Q: The target is a protein-tyrosine-phosphatase from Paramecium.

Target sequence: MSQTLDAFSRSIVLTTIPLEDLKFVYSVPQIVDPDPITCIVEPTHEEGGIYVGGYEGAKDVDMLKRLKIRAVLTASQETAVQYSDLVVQFHHVVEAHDKDDYNILQFADQTFDFIERHRKHTNILVHCFLGISRSPTIVVAYLMRKYNLNMEKALWKLKSKRRQVNPNTGFLKQLLNYEKLLQQSQQQQQQQQQQQQQQQQYQQSQAKPKSIFKMVRQQAIPQTQMLPQSRILPMDSRLIMQKQPSQFMQPTYYK

Starting minibinder: SLKERMLAVAQRLAPLHAAEEDEGYIERVAEDLEEYALKKGLSQKEANEVVEGFYEFLEEFRQ

Modelled complex:
Amino acid sequence: MSQTLDAFSRSIVLTTIPLEDLKFVYSVPQIVDPDPITCIVEPTHEEGGIYVGGYEGAKDVDMLKRLKIRAVLTASQETAVQYSDLVVQFHHVVEAHDKDDYNILQFADQTFDFIERHRKHTNILVHCFLGISRSPTIVVAYLMRKYNLNMEKALWKLKSKRRQVNPNTGFLKQLLNYEKLLQQSQQQQQQQQQQQQQQQQYQQSQAKPKSIFKMVRQQAIPQTQMLPQSRILPMDSRLIMQKQPSQFMQPTYYK
Amino acid sequence: SLKERMLAVAQRLAPLHAAEEDEGYIERVAEDLEEYALKKGLSQKEANEVVEGFYEFLEEFRQ
Repeated sequence: MSQTLDAFSRSIVLTTIPLEDLKFVYSVPQIVDPDPITCIVEPTHEEGGIYVGGYEGAKDVDMLKRLKIRAVLTASQETAVQYSDLVVQFHHVVEAHDKDDYNILQFADQTFDFIERHRKHTNILVHCFLGISRSPTIVVAYLMRKYNLNMEKALWKLKSKRRQVNPNTGFLKQLLNYEKLLQQSQQQQQQQQQQQQQQQQYQQSQAKPKSIFKMVRQQAIPQTQMLPQSRILPMDSRLIMQKQPSQFMQPTYYK
Repeated sequence: SLKERMLAVAQRLAPLHAAEEDEGYIERVAEDLEEYALKKGLSQKEANEVVEGFYEFLEEFRQ
């Protein structure tokens, strides 16, 4: 199902106003943004910042250098810029289309991994053609997973900084479904942590006179129960102790 | 009339933004509506009346 078909269907239903008025209704707010790139998450000494923009920002190599952006995630193949490795060292392209029925969150895991990996060393630009729908959707999904935000709070984080952000309706529905998936993953991790705590409590209640061989064996058992769950479920107790998502969700006083 | 046309635009615009809690965002939507009405040929007074209509529609929908 394409955006053209959806717009045509709505135009038919709303025949009492001209199509140009309907197009205006979906285009609001119409803000002239003098910055082709917007900072969504400020860099810290521990992690690089996250920027959202369009094609004009992505091809402005001098701006990328000034903002110390060496990693770029392009969410529309037709807007991919060819970069020198001296300017942009890491460049990932996903073929996303701005259509209600396009499954953009098929890329959620790979785009999350790209942003997480490279934020350790550089600021990140996530862009599409206009920086209105596709690239904001990817960043909202990232914020939801990284900072344990529901869709509304993550979307408002972007809108508070870049007012033209407006994911299409299909993308909004996908983000709401992604919210449910993340909640289910958190519940599974909590259940596994409770099982591990119950196992440790049982072993402690069954404790025998100390045997160094048994203690070594317990330390050597199952790194896999901890590592994959921590990587997949960013909302474990250690990440919850990072109480800084509220810093990213509140408007700054810069505007 | 052109004013009635712009009020119909305001009426369709309001439900799309009714869940918005940020008043600055709402003011920006209203500013864009005003600018569009002026571009279509309304006087400033008429454009103000269209924007007032938008806020009335917004309040009605939120109830």

A: All structures and binding outcomes here are computed predictions, not measurements.

Q: Is the binder change R5Y+L13Y+A19L+Y36M predicted to improve binding?

A: No, it makes predicted binding far worse. The starting design remains the parent, the running best against which each trial is compared. In it, R5 on helix 1 forms salt bridges with target E20 and D21, Y36 on helix 2 hydrogen-bonds to the same residues, and L13 rests against target V25 and V28. Loop residue A19 has no stable contact. Losing the polar pairings may hurt, but the variant cannot be placed reliably and no change is isolated.

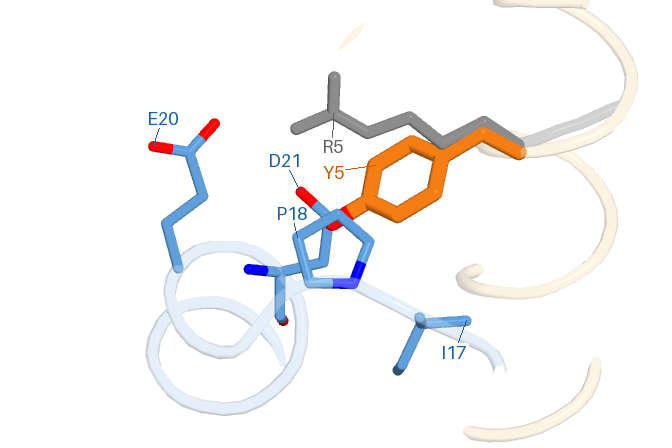
R5Y is shown with the old side chain in gray, the new one in orange, and target I17, P18, E20 and D21 in blue. Dashes in these pictures mark polar contacts in a single prediction; some don't hold up in repeat predictions, and the text doesn't count them.

Q: Does M6S+L13E+L16F+E21Q make this a weaker binder?

A: Yes, far weaker in the prediction, with no dependable binding arrangement. In the parent, L16 lies against target Y26, M6 grazes target D21, and loop residue E21 has no steady partner. L13E puts a charge where leucine meets the target's valines, a plausible penalty, though the other changes may contribute.

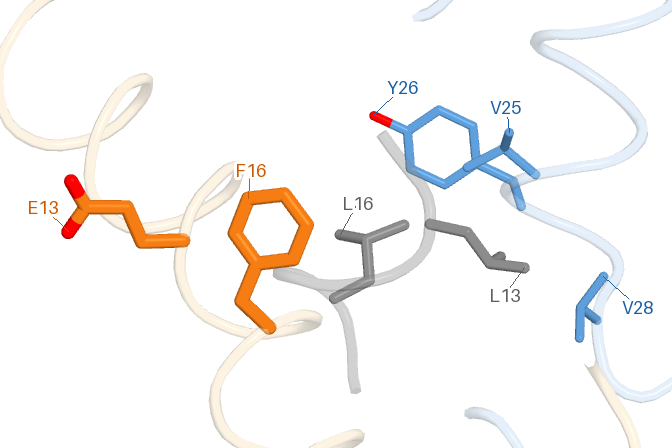
L16F and L13E are shown with target V25, Y26 and V28.

Q: Is the A8E+L13I+E20K+D32N variant a stronger binder?

A: No, it is predicted to be weaker, and its placement is uncertain. Parent A8 brushes target I17, the binder's own E20 has no stable contact, and D32 on helix 2 sits against target F24 and V28. Isoleucine keeps position 13 hydrophobic but alters its shape. The contacts single out no cause.

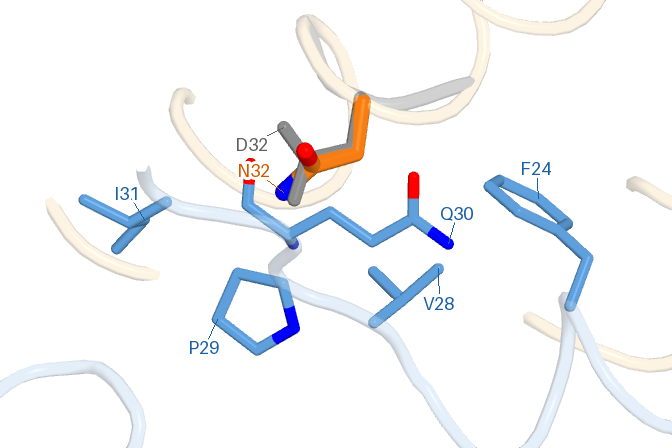
D32N is shown with target F24, V28, P29, Q30 and I31.

Q: True or false: R12K+H17I+D22M+D32I would boost affinity.

A: False; predicted affinity stays about level, so the parent stands. The binder shifts, with K12 lying against target I17 and V25 as arginine does, presumably through a similar hydrocarbon stem. Binder M22 gains a contact with target L130, I32 keeps target F24 while trading V28 for I31, and position 17 loses a faint touch on V28. Gains and losses may cancel.

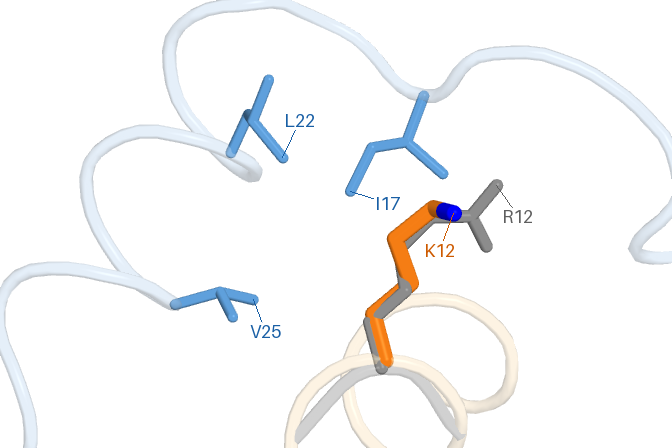
R12K is shown with target I17, L22 and V25.

Q: Is Y36F expected to keep, gain or lose binding?

A: It is expected to keep it, and the parent stays. Removing the hydroxyl ends the hydrogen bonds to target D21 and the E20 backbone, but the ring still lies against target D21 and F24. This suggests the ring's packing matters more than those bonds.

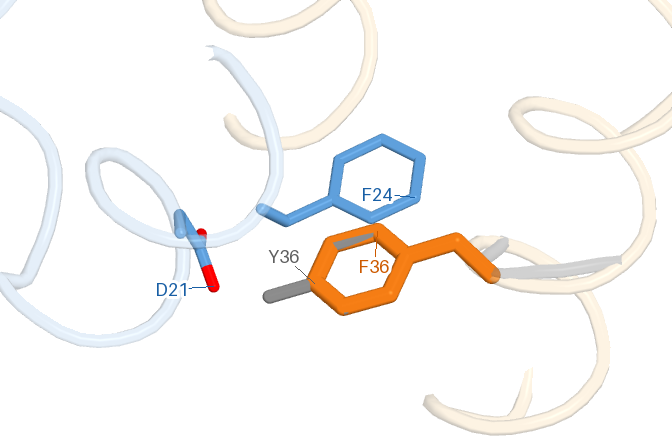
Y36F is shown with target D21 and F24.

Q: Does R5H improve binding?

A: No, it makes predicted binding worse. Arginine rests on target P18 and pairs with the acidic E20 and D21 nearby, whereas the variant has no reliable placement. Histidine is shorter and mostly uncharged, but this trial alone cannot separate lost charge from an awkward ring.

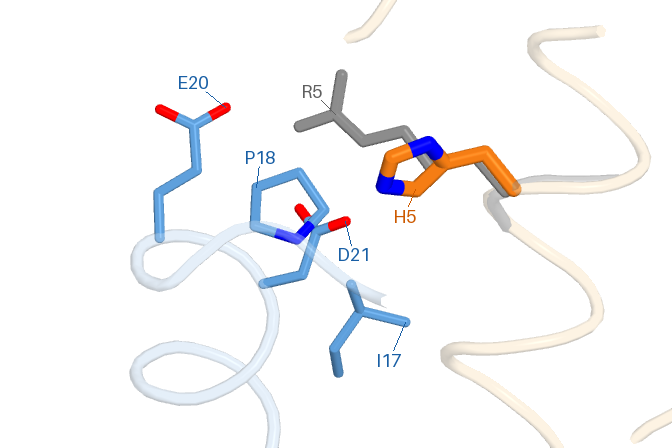
R5H is shown with target I17, P18, E20 and D21.

Q: Does A8S weaken the binder?

A: No, modelled binding is essentially unchanged, and the change is not kept. Alanine only grazes target I17 and serine makes no lasting contact, so there seems little to lose.

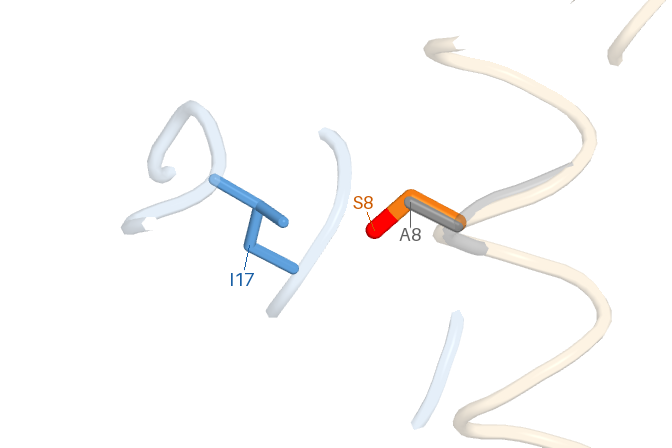
A8S is shown with target I17.

Q: Is the R5S variant a stronger binder?

A: No, it is predicted to bind about as well, so the parent keeps R5. Serine gives up arginine's contacts, while binder K40 gains a salt bridge to target D21 that may compensate. The charge at position 5 thus looks dispensable, and histidine's trouble may lie in its shape.

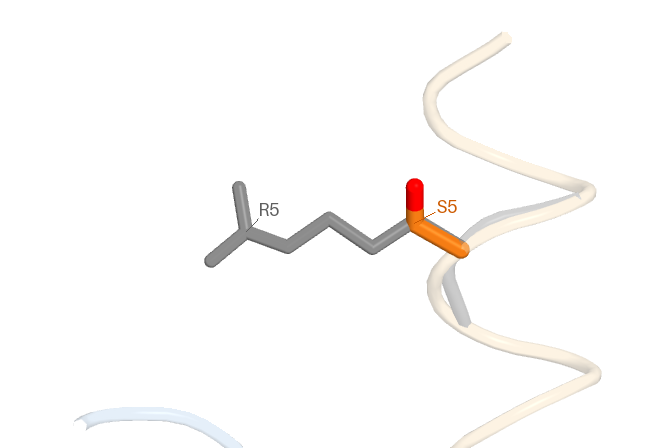
R5S is shown with no target residue near enough to draw.

Q: True or false: V29F would boost affinity.

A: False; computed affinity goes down. This valine on helix 2 nestles against target V28 and P29. Phenylalanine is also hydrophobic but may be too bulky there, though no trustworthy arrangement emerges to confirm it.

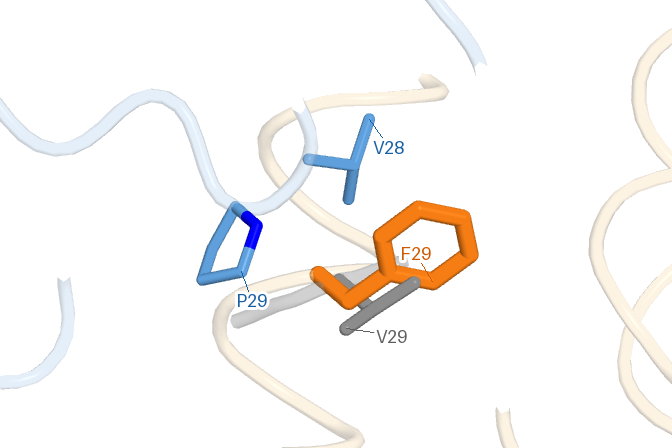
V29F is shown with target V28 and P29.

Q: Should R12D+H17D+D22E+V29P keep, gain or lose binding?

A: It is expected to lose a great deal, and its position on the target is unresolved. Aspartate lacks the long stem that binder R12 lays against target I17 and V25, and proline at 29 may distort helix 2 beside target V28 and P29. Parent H17 and D22 make little or no contact, but blame cannot be apportioned.

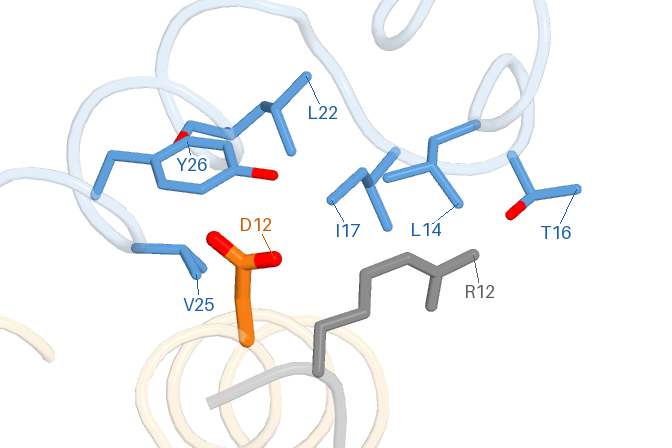
R12D is shown with target I17, L22, V25 and Y26 among its neighbors.

Q: Does D32E improve binding?

A: No, it is predicted to be roughly neutral and is not carried forward. The longer acid retains target F24 and V28 and also reaches P29, while binder Y25 gains a hydrogen bond to target R163. Extra contacts need not bring a benefit.

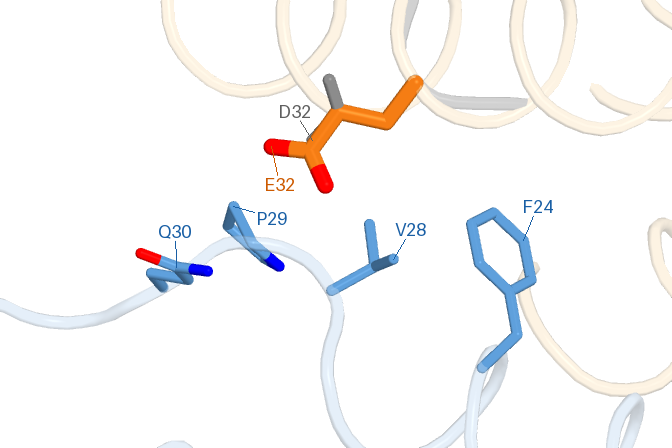
D32E is shown with target F24, V28, P29 and Q30.

Q: Does V9N+L13W+H17W+E20L make the binder weaker?

A: Yes, much weaker by prediction, with no settled placement. Parent V9 meets target D21 and F24, and L13 meets target V25 and V28, while binder H17 and E20 make little or no contact. A polar asparagine and bulky tryptophans may together spoil this largely hydrophobic face of helix 1.

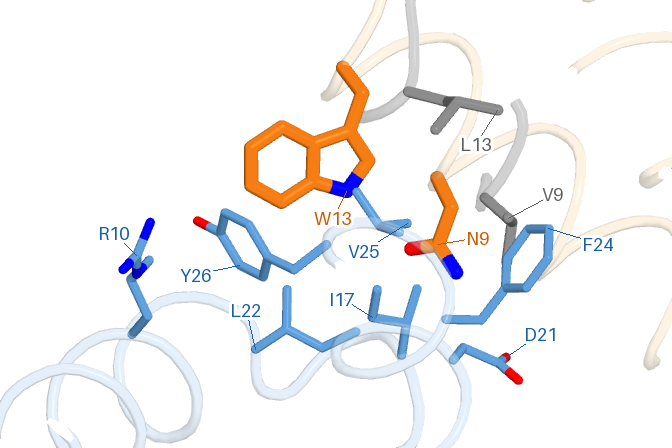
L13W and V9N are shown with target residues including D21, F24, V25 and Y26.

Q: Is the R5Q+M6L+L13F+L33D variant stronger?

A: No, it is modelled as a far weaker binder, and its contacts are uncertain. It removes binder R5's charge, enlarges L13 beside the target's valines, and alters M6 and L33, which skim target D21 and F24 respectively. Crowding at 13 or a destabilizing charge in helix 2 could be responsible.

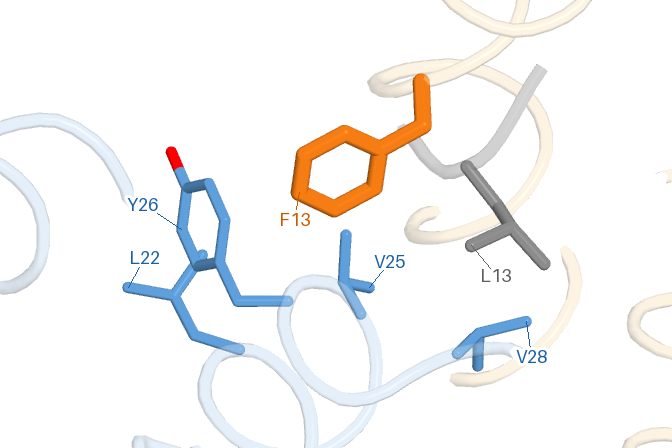
L13F is shown with target L22, V25, Y26 and V28.

Q: True or false: Q11W+P15M+H17T+F61W would boost affinity.

A: True, predicted affinity rises greatly, and this variant becomes the parent. Binder Q11, P15 and F61 have no steady contacts, but their replacements all engage as the binder shifts. On helix 1, W11 lies against target S9, I12, V13 and L172, while M15 meets target L155, N166 and L172 and hydrogen-bonds through its backbone to K159. On helix 3, W61 covers target E152, L155 and W156. T17, like histidine, only grazes target V28.

Binder R12 also gains a hydrogen bond to target N166. The large side chains probably bury more hydrophobic surface, and removing proline may steady helix 1, but the credit belongs to the set.

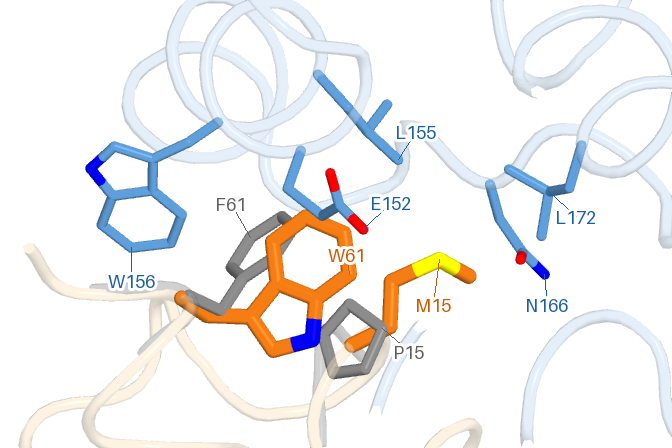
P15M and F61W are shown with target E152, L155, W156, N166 and L172.

Q: Is D32S expected to keep, gain or lose binding?

A: It is expected to lose binding against the new parent, so D32 stays. Both side chains touch target F24, while elsewhere binder A8 loses contact with target T15. These contacts do not clearly explain the drop.

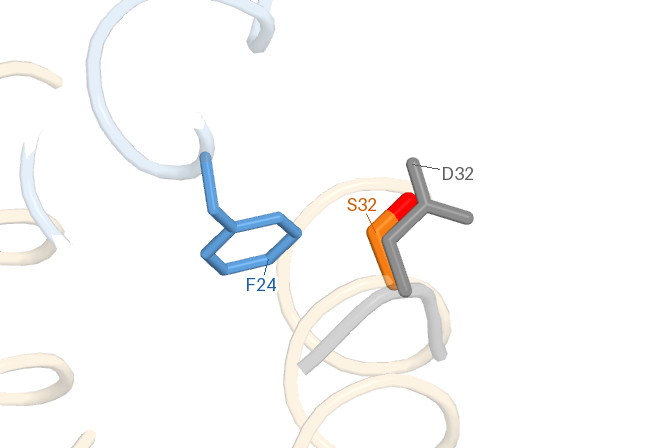
D32S is shown with target F24.

Q: Does R12P+A19V+E60N+R62M improve binding?

A: No, predicted binding is far worse, with no reliable arrangement. Parent R12 now hydrogen-bonds to target Y26, N166, T169 and the P167 backbone. Proline cannot supply that network and may kink helix 1. The other changes could matter too: binder A19 and R62 touch target W156, and E60 hydrogen-bonds to target S9 and the D6 backbone.

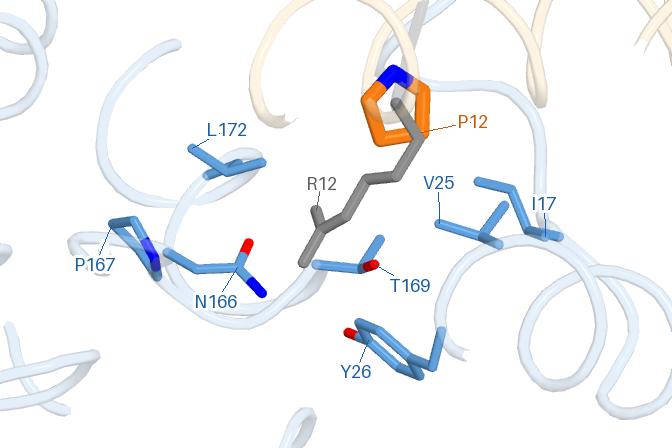
R12P is shown with target residues including Y26, N166, P167 and T169.

Q: Does L7Y+A8L+W11F+R12L weaken the binder?

A: Yes, it is computed to be far weaker and cannot be positioned with confidence. Parent L7 fits against target F8 and I12, and A8 against target T15 and I17, so larger residues may crowd them. Meanwhile, W11F shrinks a packing ring and R12L removes side-chain hydrogen bonding. Any of these could contribute.

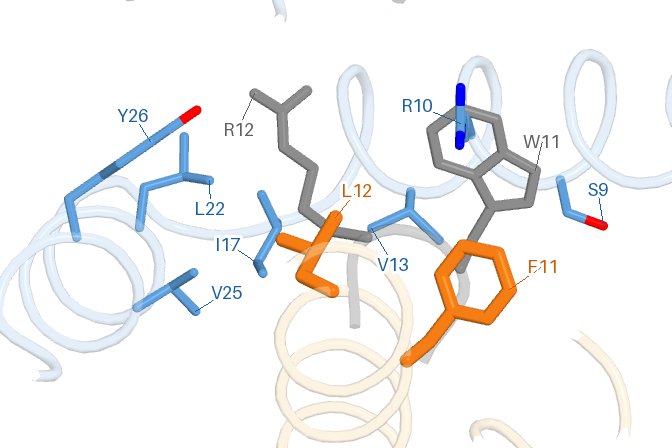
R12L and W11F are shown with target residues including S9, V13, V25 and Y26.

Q: Is the L16M variant a stronger binder?

A: Yes, it is predicted to be stronger and becomes the parent. Leucine on helix 1 touches target Y26, Q30 and N166; methionine instead settles against target V25, keeping the backbone hydrogen bond to target K159. Binder A8 loses target T15, and E60 loses its hydrogen bond to target S9. A flexible, unbranched chain may fit better, but the contacts alone do not explain the gain.

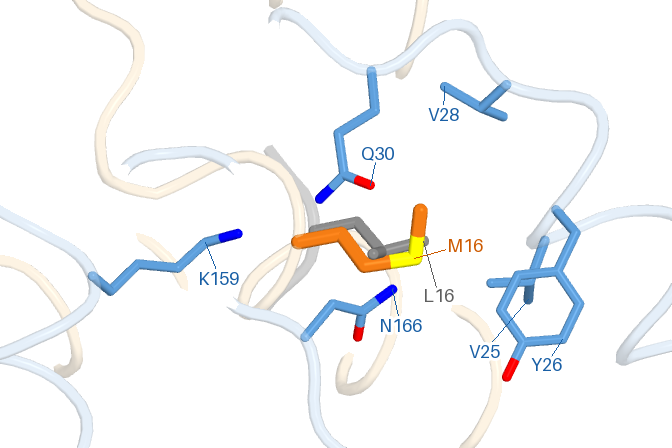
L16M is shown with target V25, Y26, V28, Q30, K159 and N166.

Q: Which design is best overall?

A: The one carrying Q11W+P15M+L16M+H17T+F61W. It is predicted to bind far better than the start, with a confidently modelled interface.

Final sequence: SLKERMLAVAWRLAMMTAAEEDEGYIERVAEDLEEYALKKGLSQKEANEVVEGFYEFLEEWRQ

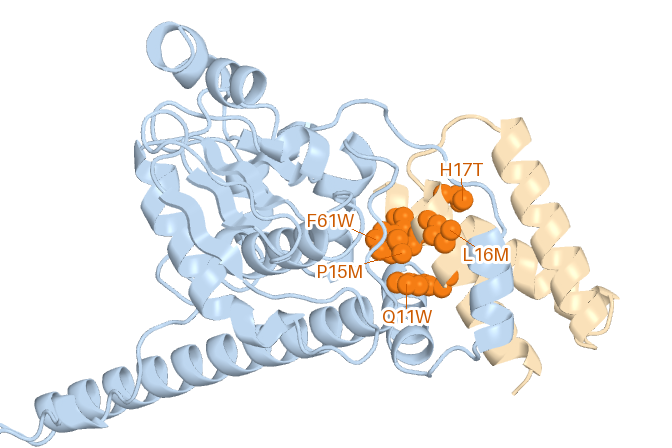
The whole final complex is shown with the target in pale blue, the binder in pale orange, and side chains that differ from the start as orange spheres.

Q: What does this target want from a binder?

A: The predictions favor broad hydrophobic coverage. As a group, binder W11, M15 and W61 bring large side chains to the surface around target V13, L172 and L155, and methionine is preferred to leucine at 16. Smaller aliphatic residues at binder 9, 13 and 29 cover target F24, V25 and V28, beside an aromatic ring at 36 whose hydroxyl looks optional in the starting design.

Polar contacts complete the fit. Binder R12 hydrogen-bonds to target Y26, N166, P167 and T169, and binder E20 pairs with target R163. Binder R5 and K40 face the target's acidic E20 and D21 patch, though serine is tolerated at 5 in the starting design.

The predictions disfavor histidine at binder 5, phenylalanine at 29 and, in the enlarged interface, serine at 32. Replacing L13 or putting proline at 12 or 29 also looks risky, although that evidence comes only from combined changes.